# Fitting a nanobody to the helices of an aldolase

An aspartate stands out on the helical face of this target, an aldolase from Alphaproteobacteria. Its carboxylate draws hydrogen bonds and a salt bridge from the starting nanobody. All structures and outcomes here are computed predictions, and none has been measured.

Target sequence: MPNKKLSTTHEVNHALMTELEFKAVARRNKLLGYWLGDMMGLDEAAAEDYAIQVVYSDLEEPGDEDVIRKVMADIGENNLDVSEENIRQELDHLIRVARGQIEDESQ

Starting nanobody: QVQLQESGGGLVQAGGSLRLSCAASGHTSRLQVMGWFRQAPGKEREFVGAIEKYEGYTSYADSVKDRFTISRDNAKNTVYLEMNNLKPEDTAVYYCAASRRYSDDVSDPNVYDYWGQGTQVTVSS

In silico complex, binder last:
Amino acid sequence: MPNKKLSTTHEVNHALMTELEFKAVARRNKLLGYWLGDMMGLDEAAAEDYAIQVVYSDLEEPGDEDVIRKVMADIGENNLDVSEENIRQELDHLIRVARGQIEDESQ
Amino acid sequence: QVQLQESGGGLVQAGGSLRLSCAASGHTSRLQVMGWFRQAPGKEREFVGAIEKYEGYTSYADSVKDRFTISRDNAKNTVYLEMNNLKPEDTAVYYCAASRRYSDDVSDPNVYDYWGQGTQVTVSS
Repeated sequence: MPNKKLSTTHEVNHALMTELEFKAVARRNKLLGYWLGDMMGLDEAAAEDYAIQVVYSDLEEPGDEDVIRKVMADIGENNLDVSEENIRQELDHLIRVARGQIEDESQ
Repeated sequence: QVQLQESGGGLVQAGGSLRLSCAASGHTSRLQVMGWFRQAPGKEREFVGAIEKYEGYTSYADSVKDRFTISRDNAKNTVYLEMNNLKPEDTAVYYCAASRRYSDDVSDPNVYDYWGQGTQVTVSS
């Protein structure tokens, strides 16, 4: 199969998909924060602030371990009945939600 | 539990406007998504649109995009559907629905945990 794709076009498509995935991960983390904030009984302003904290917690290390560490500490501090496995399953669910939302917004 | 009560339905001329309200009461703090569906006689229930609690993210069916607007007043636990440029094919019972979870397919009625009783909208030609 001949490779006729221009290098510049390929680089632009890759950069766009990387940007969309970065936005989707941030959106996922925000949705997780809203969900947990409501479970903790935070009012809406406090839940919004919490969701922002969850988003920023994911910027320090590759992968999801920063965000998981943060929310598991908060879950423990607030005595929520939510396990690390529950959080990993919720992240897997919410990334699909977030990708759909970011895709819709990019059109 | 959660109760949803729609209001604002009625009879309107084609080209007119109506604003529907859906007030949520009960244990509403975990509701993440609220949406509108409609059902015309002899047809299946059809997705109209939905809104998230925090981001204000909205989704709309293609048939109502650009004519309908969903908004939310979180202090009143109320969602609105502003319907403009109404057409006879918009005639239906409009139902409010709510979900405790975000979903990748908010148009699927099975995603929603709670439903209102519906309000009739009739658009005459």

Numbering is sequential along each chain, with no antibody scheme. The aspartate is target Asp38, met by binder Gln32 in the CDR1 loop and Lys53 and Tyr54 in CDR2. The binder's CDR3 lies along the target helix bearing His93 and Val97.

Each trial alters the binder and is compared with the running best, initially the starting nanobody. Substitutions carry forward only where stated.

## Trial 1: tyrosine 57 to threonine

What happens to binding when the binder carries threonine at position 57?

Result: Predicted binding deteriorates. Binder Tyr57 rests against target Gln101 and Glu105 and hydrogen-bonds to target Asp104. Threonine is probably too short to do the same, though the variant cannot be placed reliably.

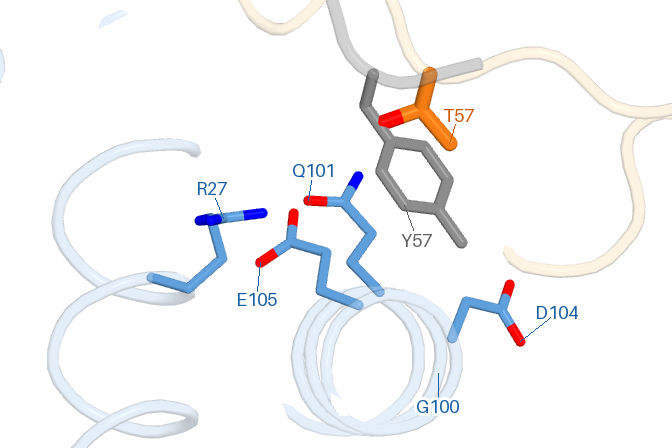
Tyrosine 57 to threonine near target Gln101, Asp104 and Glu105, with the old side chain gray, the new one orange and target residues blue. Each close-up shows one of several predicted models, with close polar atoms joined by dashes; a bond that most other predictions lack is treated as absent in the text.

## Trial 2: arginine 30 to lysine, tyrosine 54 to phenylalanine

Where does this pair belong: stronger binder, weaker binder, or no change?

Result: A much weaker binder is predicted, with no dependable pose. Binder Arg30 only grazes target Asp38 and Met39, whereas binder Tyr54 nestles among target Tyr34, Asp38, Glu44, Ala47 and Glu48. Phenylalanine lacks the hydroxyl that can hydrogen-bond to Asp38, a plausible cost that this pair does not isolate.

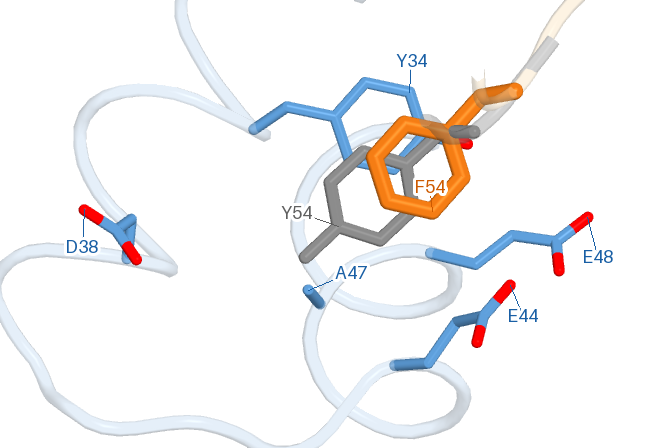
Tyrosine 54 to phenylalanine among target Tyr34, Asp38 and Glu44.

## Trial 3: arginine 30 to histidine, glutamine 32 to methionine, tyrosine 102 to leucine

Do these substitutions undermine what the running best already does well?

Result: Yes, they are predicted to undermine it. Methionine cannot replace binder Gln32's hydrogen bond to target Asp38, and leucine offers less surface than binder Tyr102 to target Leu31, Leu94 and Val97. With the new placement uncertain, the cause stays open.

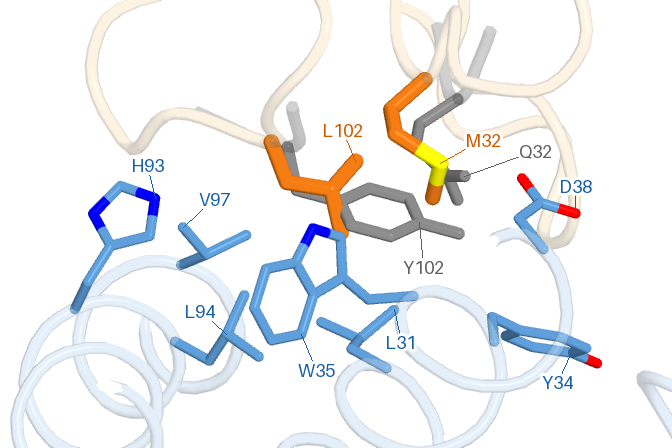
Tyrosine 102 to leucine and glutamine 32 to methionine, with target Leu31, Asp38 and Leu94.

## Trial 4: lysine 53 to leucine, tyrosine 54 to alanine, glutamate 55 to glycine

Is it true that these substitutions would leave binding unaffected?

Result: No, predicted binding drops sharply, and no clear pose emerges. CDR2 gives up the Tyr54 ring along with the charges that pair binder Lys53 with target Asp38 and binder Glu55 with target Lys30. Any of these losses could matter.

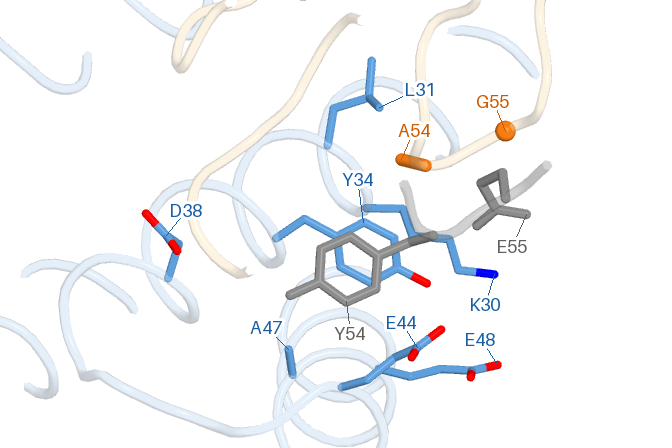
Tyrosine 54 to alanine and glutamate 55 to glycine, with target Lys30, Tyr34 and Asp38.

## Trial 5: arginine 101 to lysine, serine 103 to threonine

True or false: this pair would cost the binder some binding?

Result: True, computed binding falls. Binder Arg101 forms a salt bridge with target Glu90 and leans on His93, while the shorter lysine holds no lasting contact despite its equal charge. Binder Thr103 merely brushes target His93 and Val97, so losing the link to Glu90 seems the likelier cause.

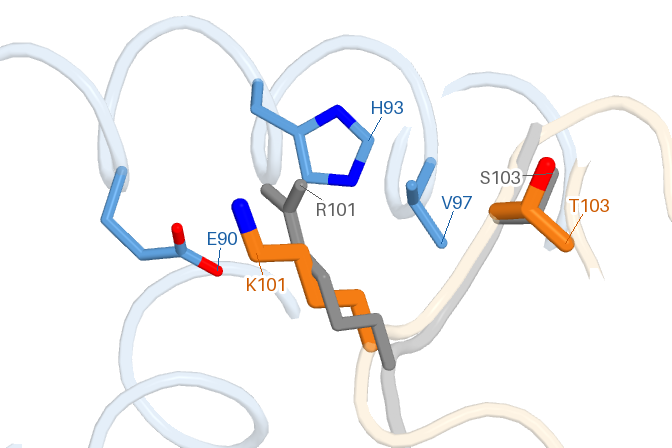
Arginine 101 to lysine and serine 103 to threonine, with target Glu90, His93 and Val97.

## Trial 6: serine 29 to valine, glutamate 55 to aspartate, aspartate 104 to alanine

Are these substitutions likely to reinforce the interaction?

Result: No, it is predicted to be greatly undermined, and the pose is unresolved. Binder Ser29 only skims target Asp38, and aspartate preserves the charge facing target Lys30. Alanine trims binder Asp104, which lies against target Arg96 and Val97, and removing an acid beside that arginine may contribute.

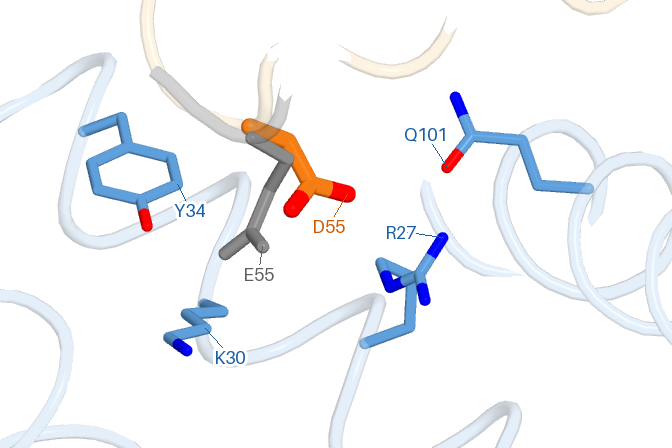
Glutamate 55 to aspartate, overlaid on the earlier pose, near target Lys30 and Tyr34.

## Trial 7: tyrosine 54 to leucine, serine 103 to arginine

What happens to binding when the binder carries this pair?

Result: Predicted binding deteriorates severely. Leucine has neither the flat ring nor the hydroxyl that binder Tyr54 presents to target Tyr34 and Asp38. Arginine adds bulk and charge near the target's nonpolar Val97. Either could hurt, but no trustworthy structure shows how.

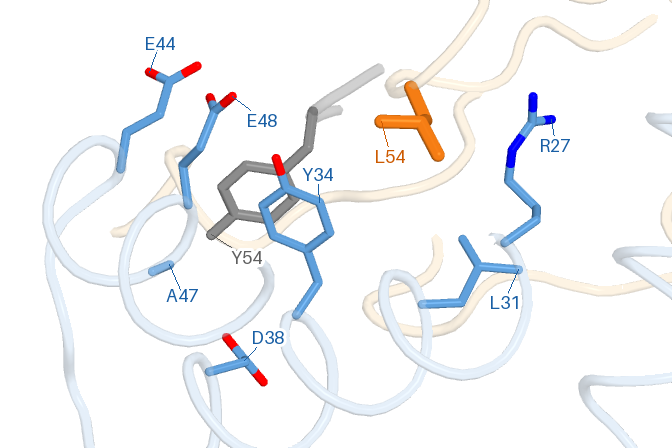
Tyrosine 54 to leucine among target Tyr34, Asp38 and Ala47.

## Trial 8: tyrosine 57 to asparagine

Which bin fits asparagine at position 57: stronger binder, weaker binder, or no change?

Result: A weaker binder is predicted, its placement uncertain. Asparagine can hydrogen-bond, as threonine can, yet neither replaces binder Tyr57. This suggests that spanning target Gln101, Asp104 and Glu105 takes reach and surface as well as polarity.

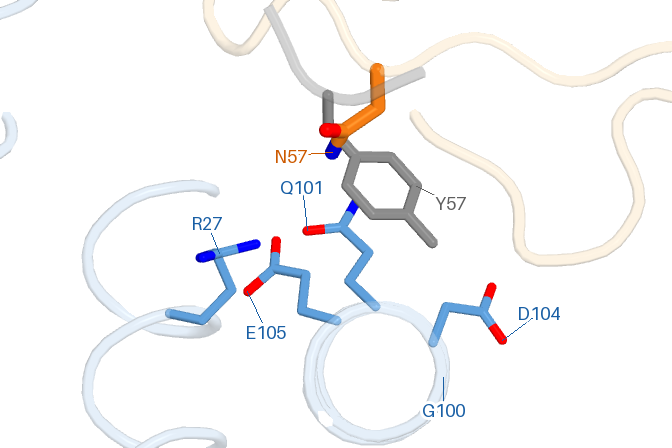
Tyrosine 57 to asparagine near target Gln101, Asp104 and Glu105.

## Trial 9: glutamate 52 to proline, tyrosine 54 to aspartate

Does this pair undermine what the running best does well?

Result: Yes, modelled binding suffers heavily, with no settled pose. Proline cannot reproduce binder Glu52's hydrogen bond to target Gln101 and may distort CDR2. Aspartate at position 54 probably meets repulsion from target Asp38, Glu44 and Glu48.

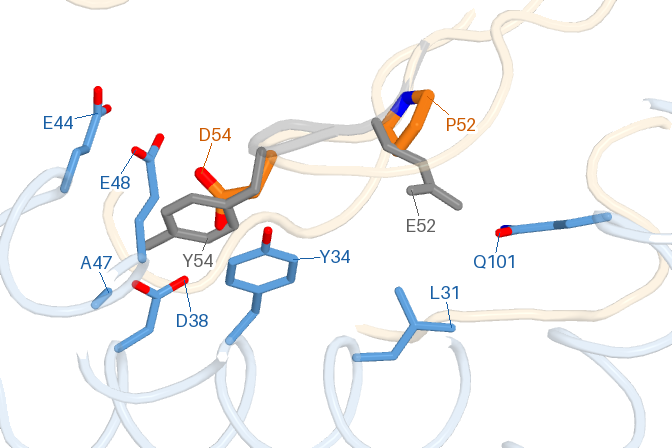
Tyrosine 54 to aspartate and glutamate 52 to proline, overlaid on the earlier pose, with target Asp38, Glu44 and Gln101.

## Trial 10: tyrosine 54 to phenylalanine, tyrosine 102 to arginine

Is it true that this pair would leave binding unaffected?

Result: No, predicted binding drops steeply. Binder position 54 again loses its hydroxyl, while position 102 brings a charge toward the target's hydrophobic Leu31, Leu94 and Val97. Both look unfavorable, although the new contacts cannot be established.

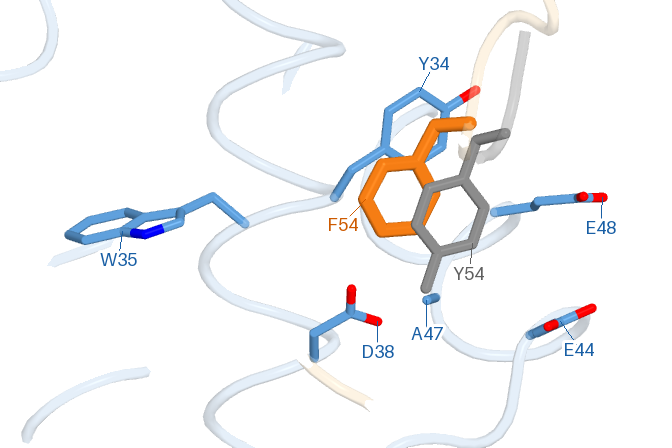
Tyrosine 54 to phenylalanine, overlaid on the earlier pose, near target Tyr34 and Asp38.

## Trial 11: arginine 30 to aspartate, serine 103 to asparagine

True or false: these substitutions would cost some binding?

Result: True, a loss is predicted. Both positions still touch the target only lightly, but binder Asp30 now sits near target Asp38, where like charges may repel. Elsewhere, binder Glu52 loses its hydrogen bond to target Gln101 and binder Tyr54 leaves target Glu48, though binder Tyr57 gains packing against target Asp104.

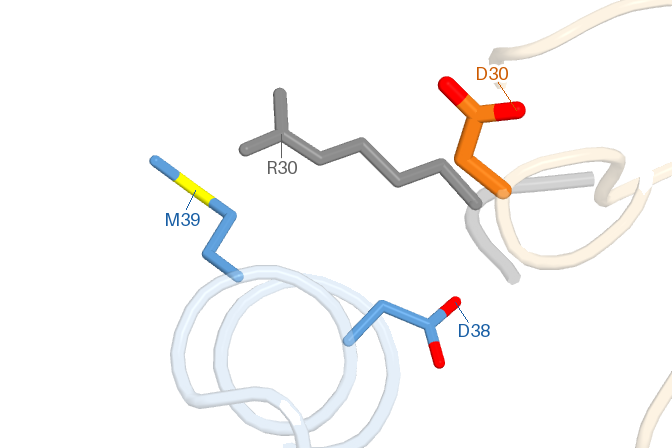
Arginine 30 to aspartate beside target Asp38 and Met39.

## Trial 12: serine 103 to leucine

Is leucine at position 103 likely to reinforce the interaction?

Result: Yes, it is predicted to be greatly reinforced, and this variant becomes the running best. Binder Ser103 grazes target Val97; leucine grazes both Val97 and His93, and binder Gln32 now settles against target Trp35. Leucine may suit this partly nonpolar edge or steady CDR3, but such modest contacts do not explain so large a gain.

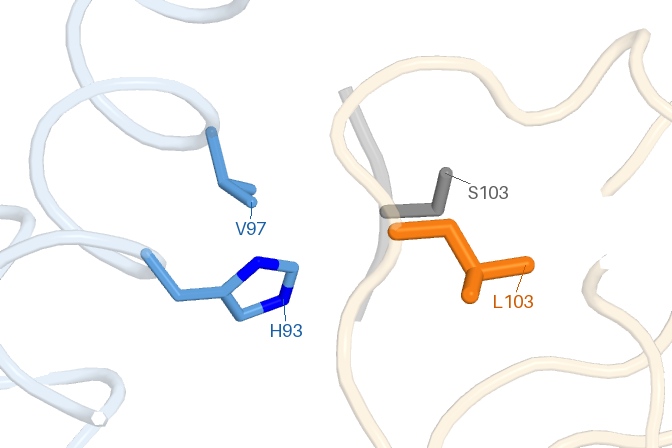
Serine 103 to leucine beside target His93 and Val97.

## Trial 13: arginine 100 to leucine, leucine 103 to tyrosine, aspartate 104 to phenylalanine

What happens to binding when CDR3 carries these substitutions?

Result: Predicted binding deteriorates sharply. In the running best, binder Asp104 forms a salt bridge with target Arg96. Phenylalanine gives that up and lies against target Val97 and Gly100. Binder Tyr103 meets target His93, and binder position 100 still only skims target Trp35. The added packing may fail to repay the lost bridge, especially as binder Tyr102 slips off target Val97.

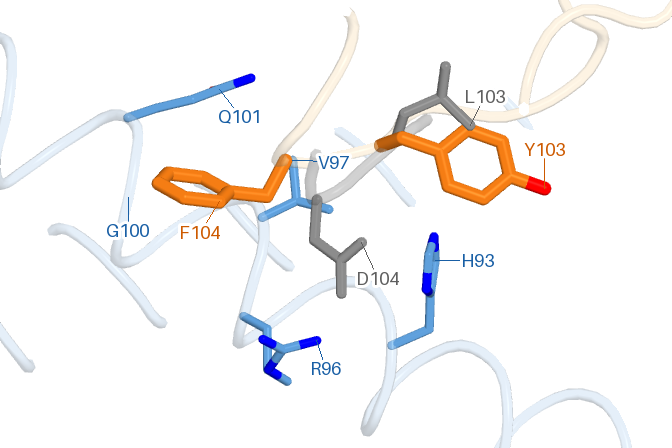
Aspartate 104 to phenylalanine and leucine 103 to tyrosine, with target His93, Arg96 and Val97.

## Trial 14: glutamate 52 to tyrosine

Where does tyrosine at position 52 belong: stronger binder, weaker binder, or no change?

Result: A much weaker binder is predicted. Binder Glu52's hydrogen bond to target Gln101 gives way to glancing contact with Val97 and Gln101, and binder Gln32 parts from target Trp35. The bulky ring probably fits poorly where the carboxylate has a polar partner.

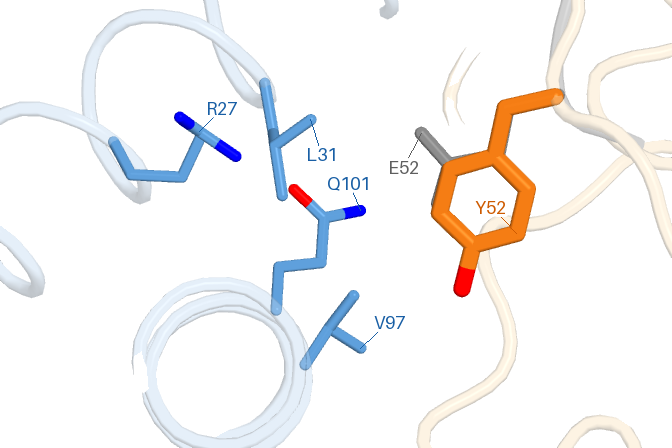
Glutamate 52 to tyrosine near target Val97 and Gln101.

## Trial 15: arginine 101 to tyrosine, tyrosine 102 to glutamine, aspartate 104 to glutamate

Do these substitutions undermine the strengths of the running best?

Result: Yes, predicted binding falls a long way. Binder Tyr101 abandons the salt bridge to target Glu90 and only brushes Trp35. Binder Gln102 keeps most of tyrosine's contacts but misses target Tyr34, while binder Glu104 retains target Arg96 and adds a hydrogen bond to His93. The losses, which include binder Glu52's bond to target Gln101, apparently outweigh that addition.

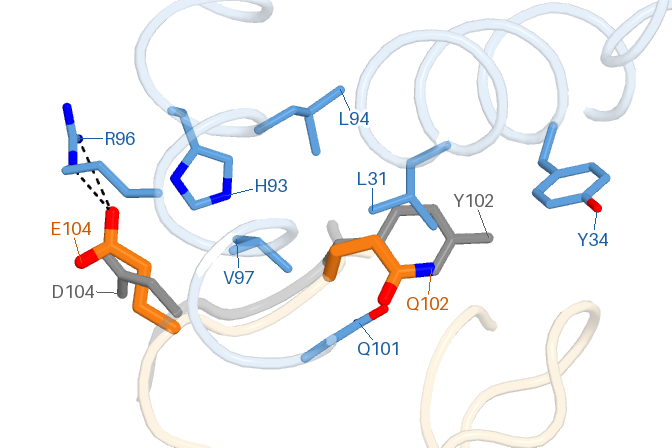
Tyrosine 102 to glutamine and aspartate 104 to glutamate, with target Tyr34, His93 and Arg96.

## Trial 16: tyrosine 54 to glycine, tyrosine 57 to arginine

Is it true that replacing these tyrosines would leave binding unaffected?

Result: No, computed binding drops greatly. Binder Gly54 scarcely reaches target Tyr34 and Glu44, and binder Glu55 loses its hydrogen bond to that tyrosine. Binder Arg57 gains a salt bridge with target Asp104, seemingly too little to offset the missing ring at position 54.

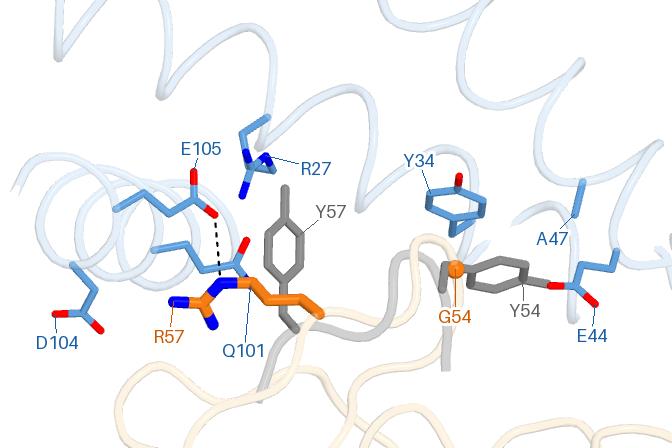
Tyrosine 57 to arginine and tyrosine 54 to glycine, with target Tyr34, Glu44 and Asp104.

## Trial 17: glutamine 32 to leucine, tyrosine 102 to phenylalanine, aspartate 105 to arginine

True or false: these substitutions would cost some binding?

Result: False; predicted binding rises, and all three join the running best. Binder Leu32 trades a hydrogen bond to target Asp38 for packing against it and stays on Trp35, while binder Arg30 gains a backbone hydrogen bond to Asp38. Binder Phe102 still covers target Leu31, Tyr34 and Leu94, suggesting the hydroxyl is dispensable there. Binder position 105 has no lasting contact before or after. No single substitution can take the credit.

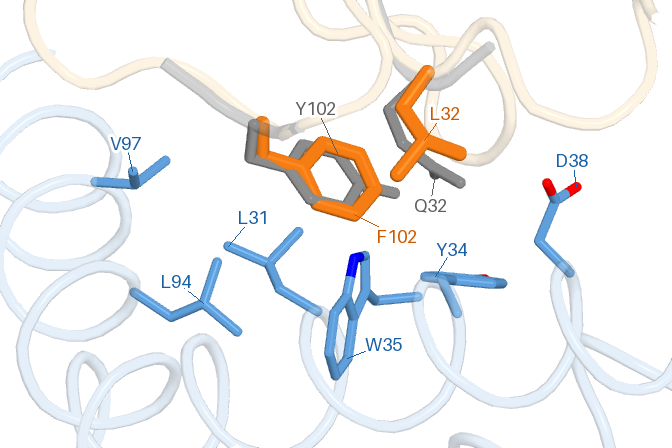
Tyrosine 102 to phenylalanine and glutamine 32 to leucine, with target Leu31, Trp35, Asp38 and Leu94.

## Trial 18: glutamate 55 to aspartate, arginine 101 to asparagine

Is this pair likely to reinforce the interaction?

Result: Yes, reinforcement is predicted, and both enter the running best. Binder Asp55 preserves the salt bridge to target Lys30 and the hydrogen bond to Tyr34, and remains near the like-charged Glu48. Binder Asn101 holds target Glu90 by a hydrogen bond instead of a salt bridge and no longer leans on His93. Binder Tyr57 gains packing against target Glu105, but the contacts do not clearly explain the improvement.

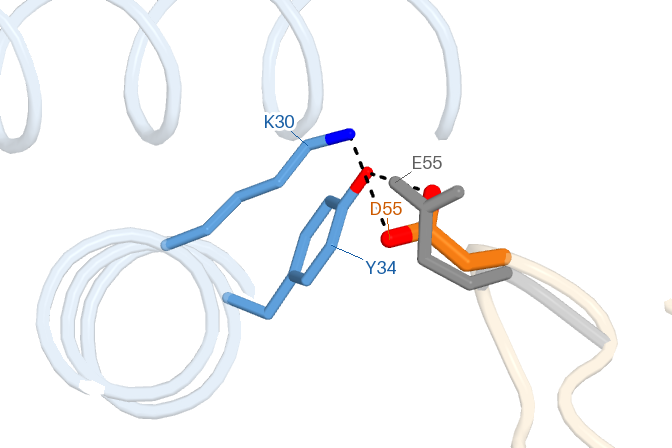
Glutamate 55 to aspartate beside target Lys30 and Tyr34.

## Trial 19: lysine 53 to asparagine

What happens to binding when the binder carries asparagine at position 53?

Result: Predicted binding deteriorates severely, leaving no reliable pose. Short, neutral asparagine cannot reproduce binder Lys53's salt bridge with target Asp38. Because nothing else changes, that charge pair looks central to the interface.

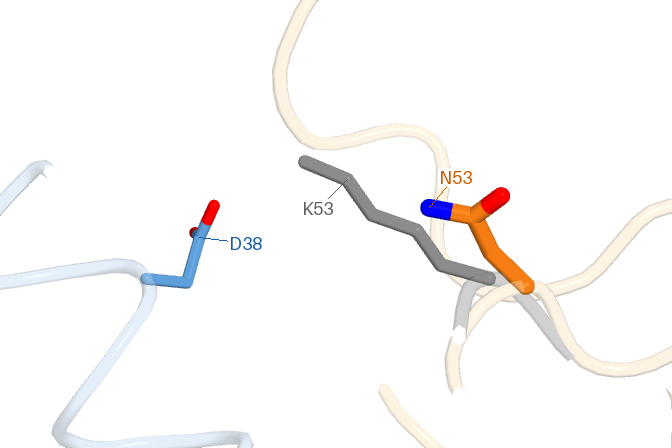
Lysine 53 to asparagine beside target Asp38.

## What this target wants from a binder

The overall best design comes from trial 18 and is predicted to bind far better than the start. Its new residues are Leu32, Asp55, Asn101, Phe102, Leu103 and Arg105.

Final nanobody: QVQLQESGGGLVQAGGSLRLSCAASGHTSRLLVMGWFRQAPGKEREFVGAIEKYDGYTSYADSVKDRFTISRDNAKNTVYLEMNNLKPEDTAVYYCAASRNFLDRVSDPNVYDYWGQGTQVTVSS

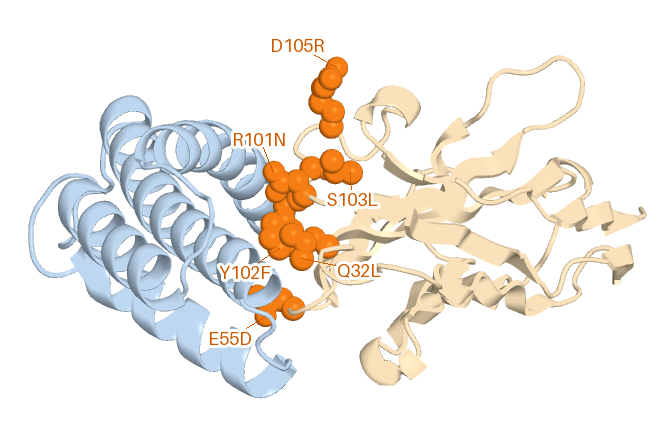
The final complex, with the target pale blue, the binder pale orange and side chains that differ from the start as orange spheres.

Around target Asp38, the predictions favor a positive Lys53 and an aromatic, hydrogen-bonding Tyr54 on the binder. Every variant lacking Tyr54 fares far worse, though each carries other substitutions too. Elsewhere in CDR2 they favor Glu52 facing target Gln101, an acid at position 55 facing target Lys30, and the long ring of Tyr57. In CDR1, leucine at position 32 fits against target Trp35.

In CDR3, the predictions favor a residue at 101 that bonds with target Glu90, an aromatic ring at 102 over target Leu31 and Leu94, and an acid at 104 beside target Arg96. Leucine at binder position 103 gives the only gain traceable to one substitution, despite its light contact.

They argue against neutralizing binder position 53, putting a bulky ring at 52 or a short polar residue at 57, and, less certainly, bringing acids near target Asp38 or trading the salt bridge with target Arg96 for hydrophobic bulk.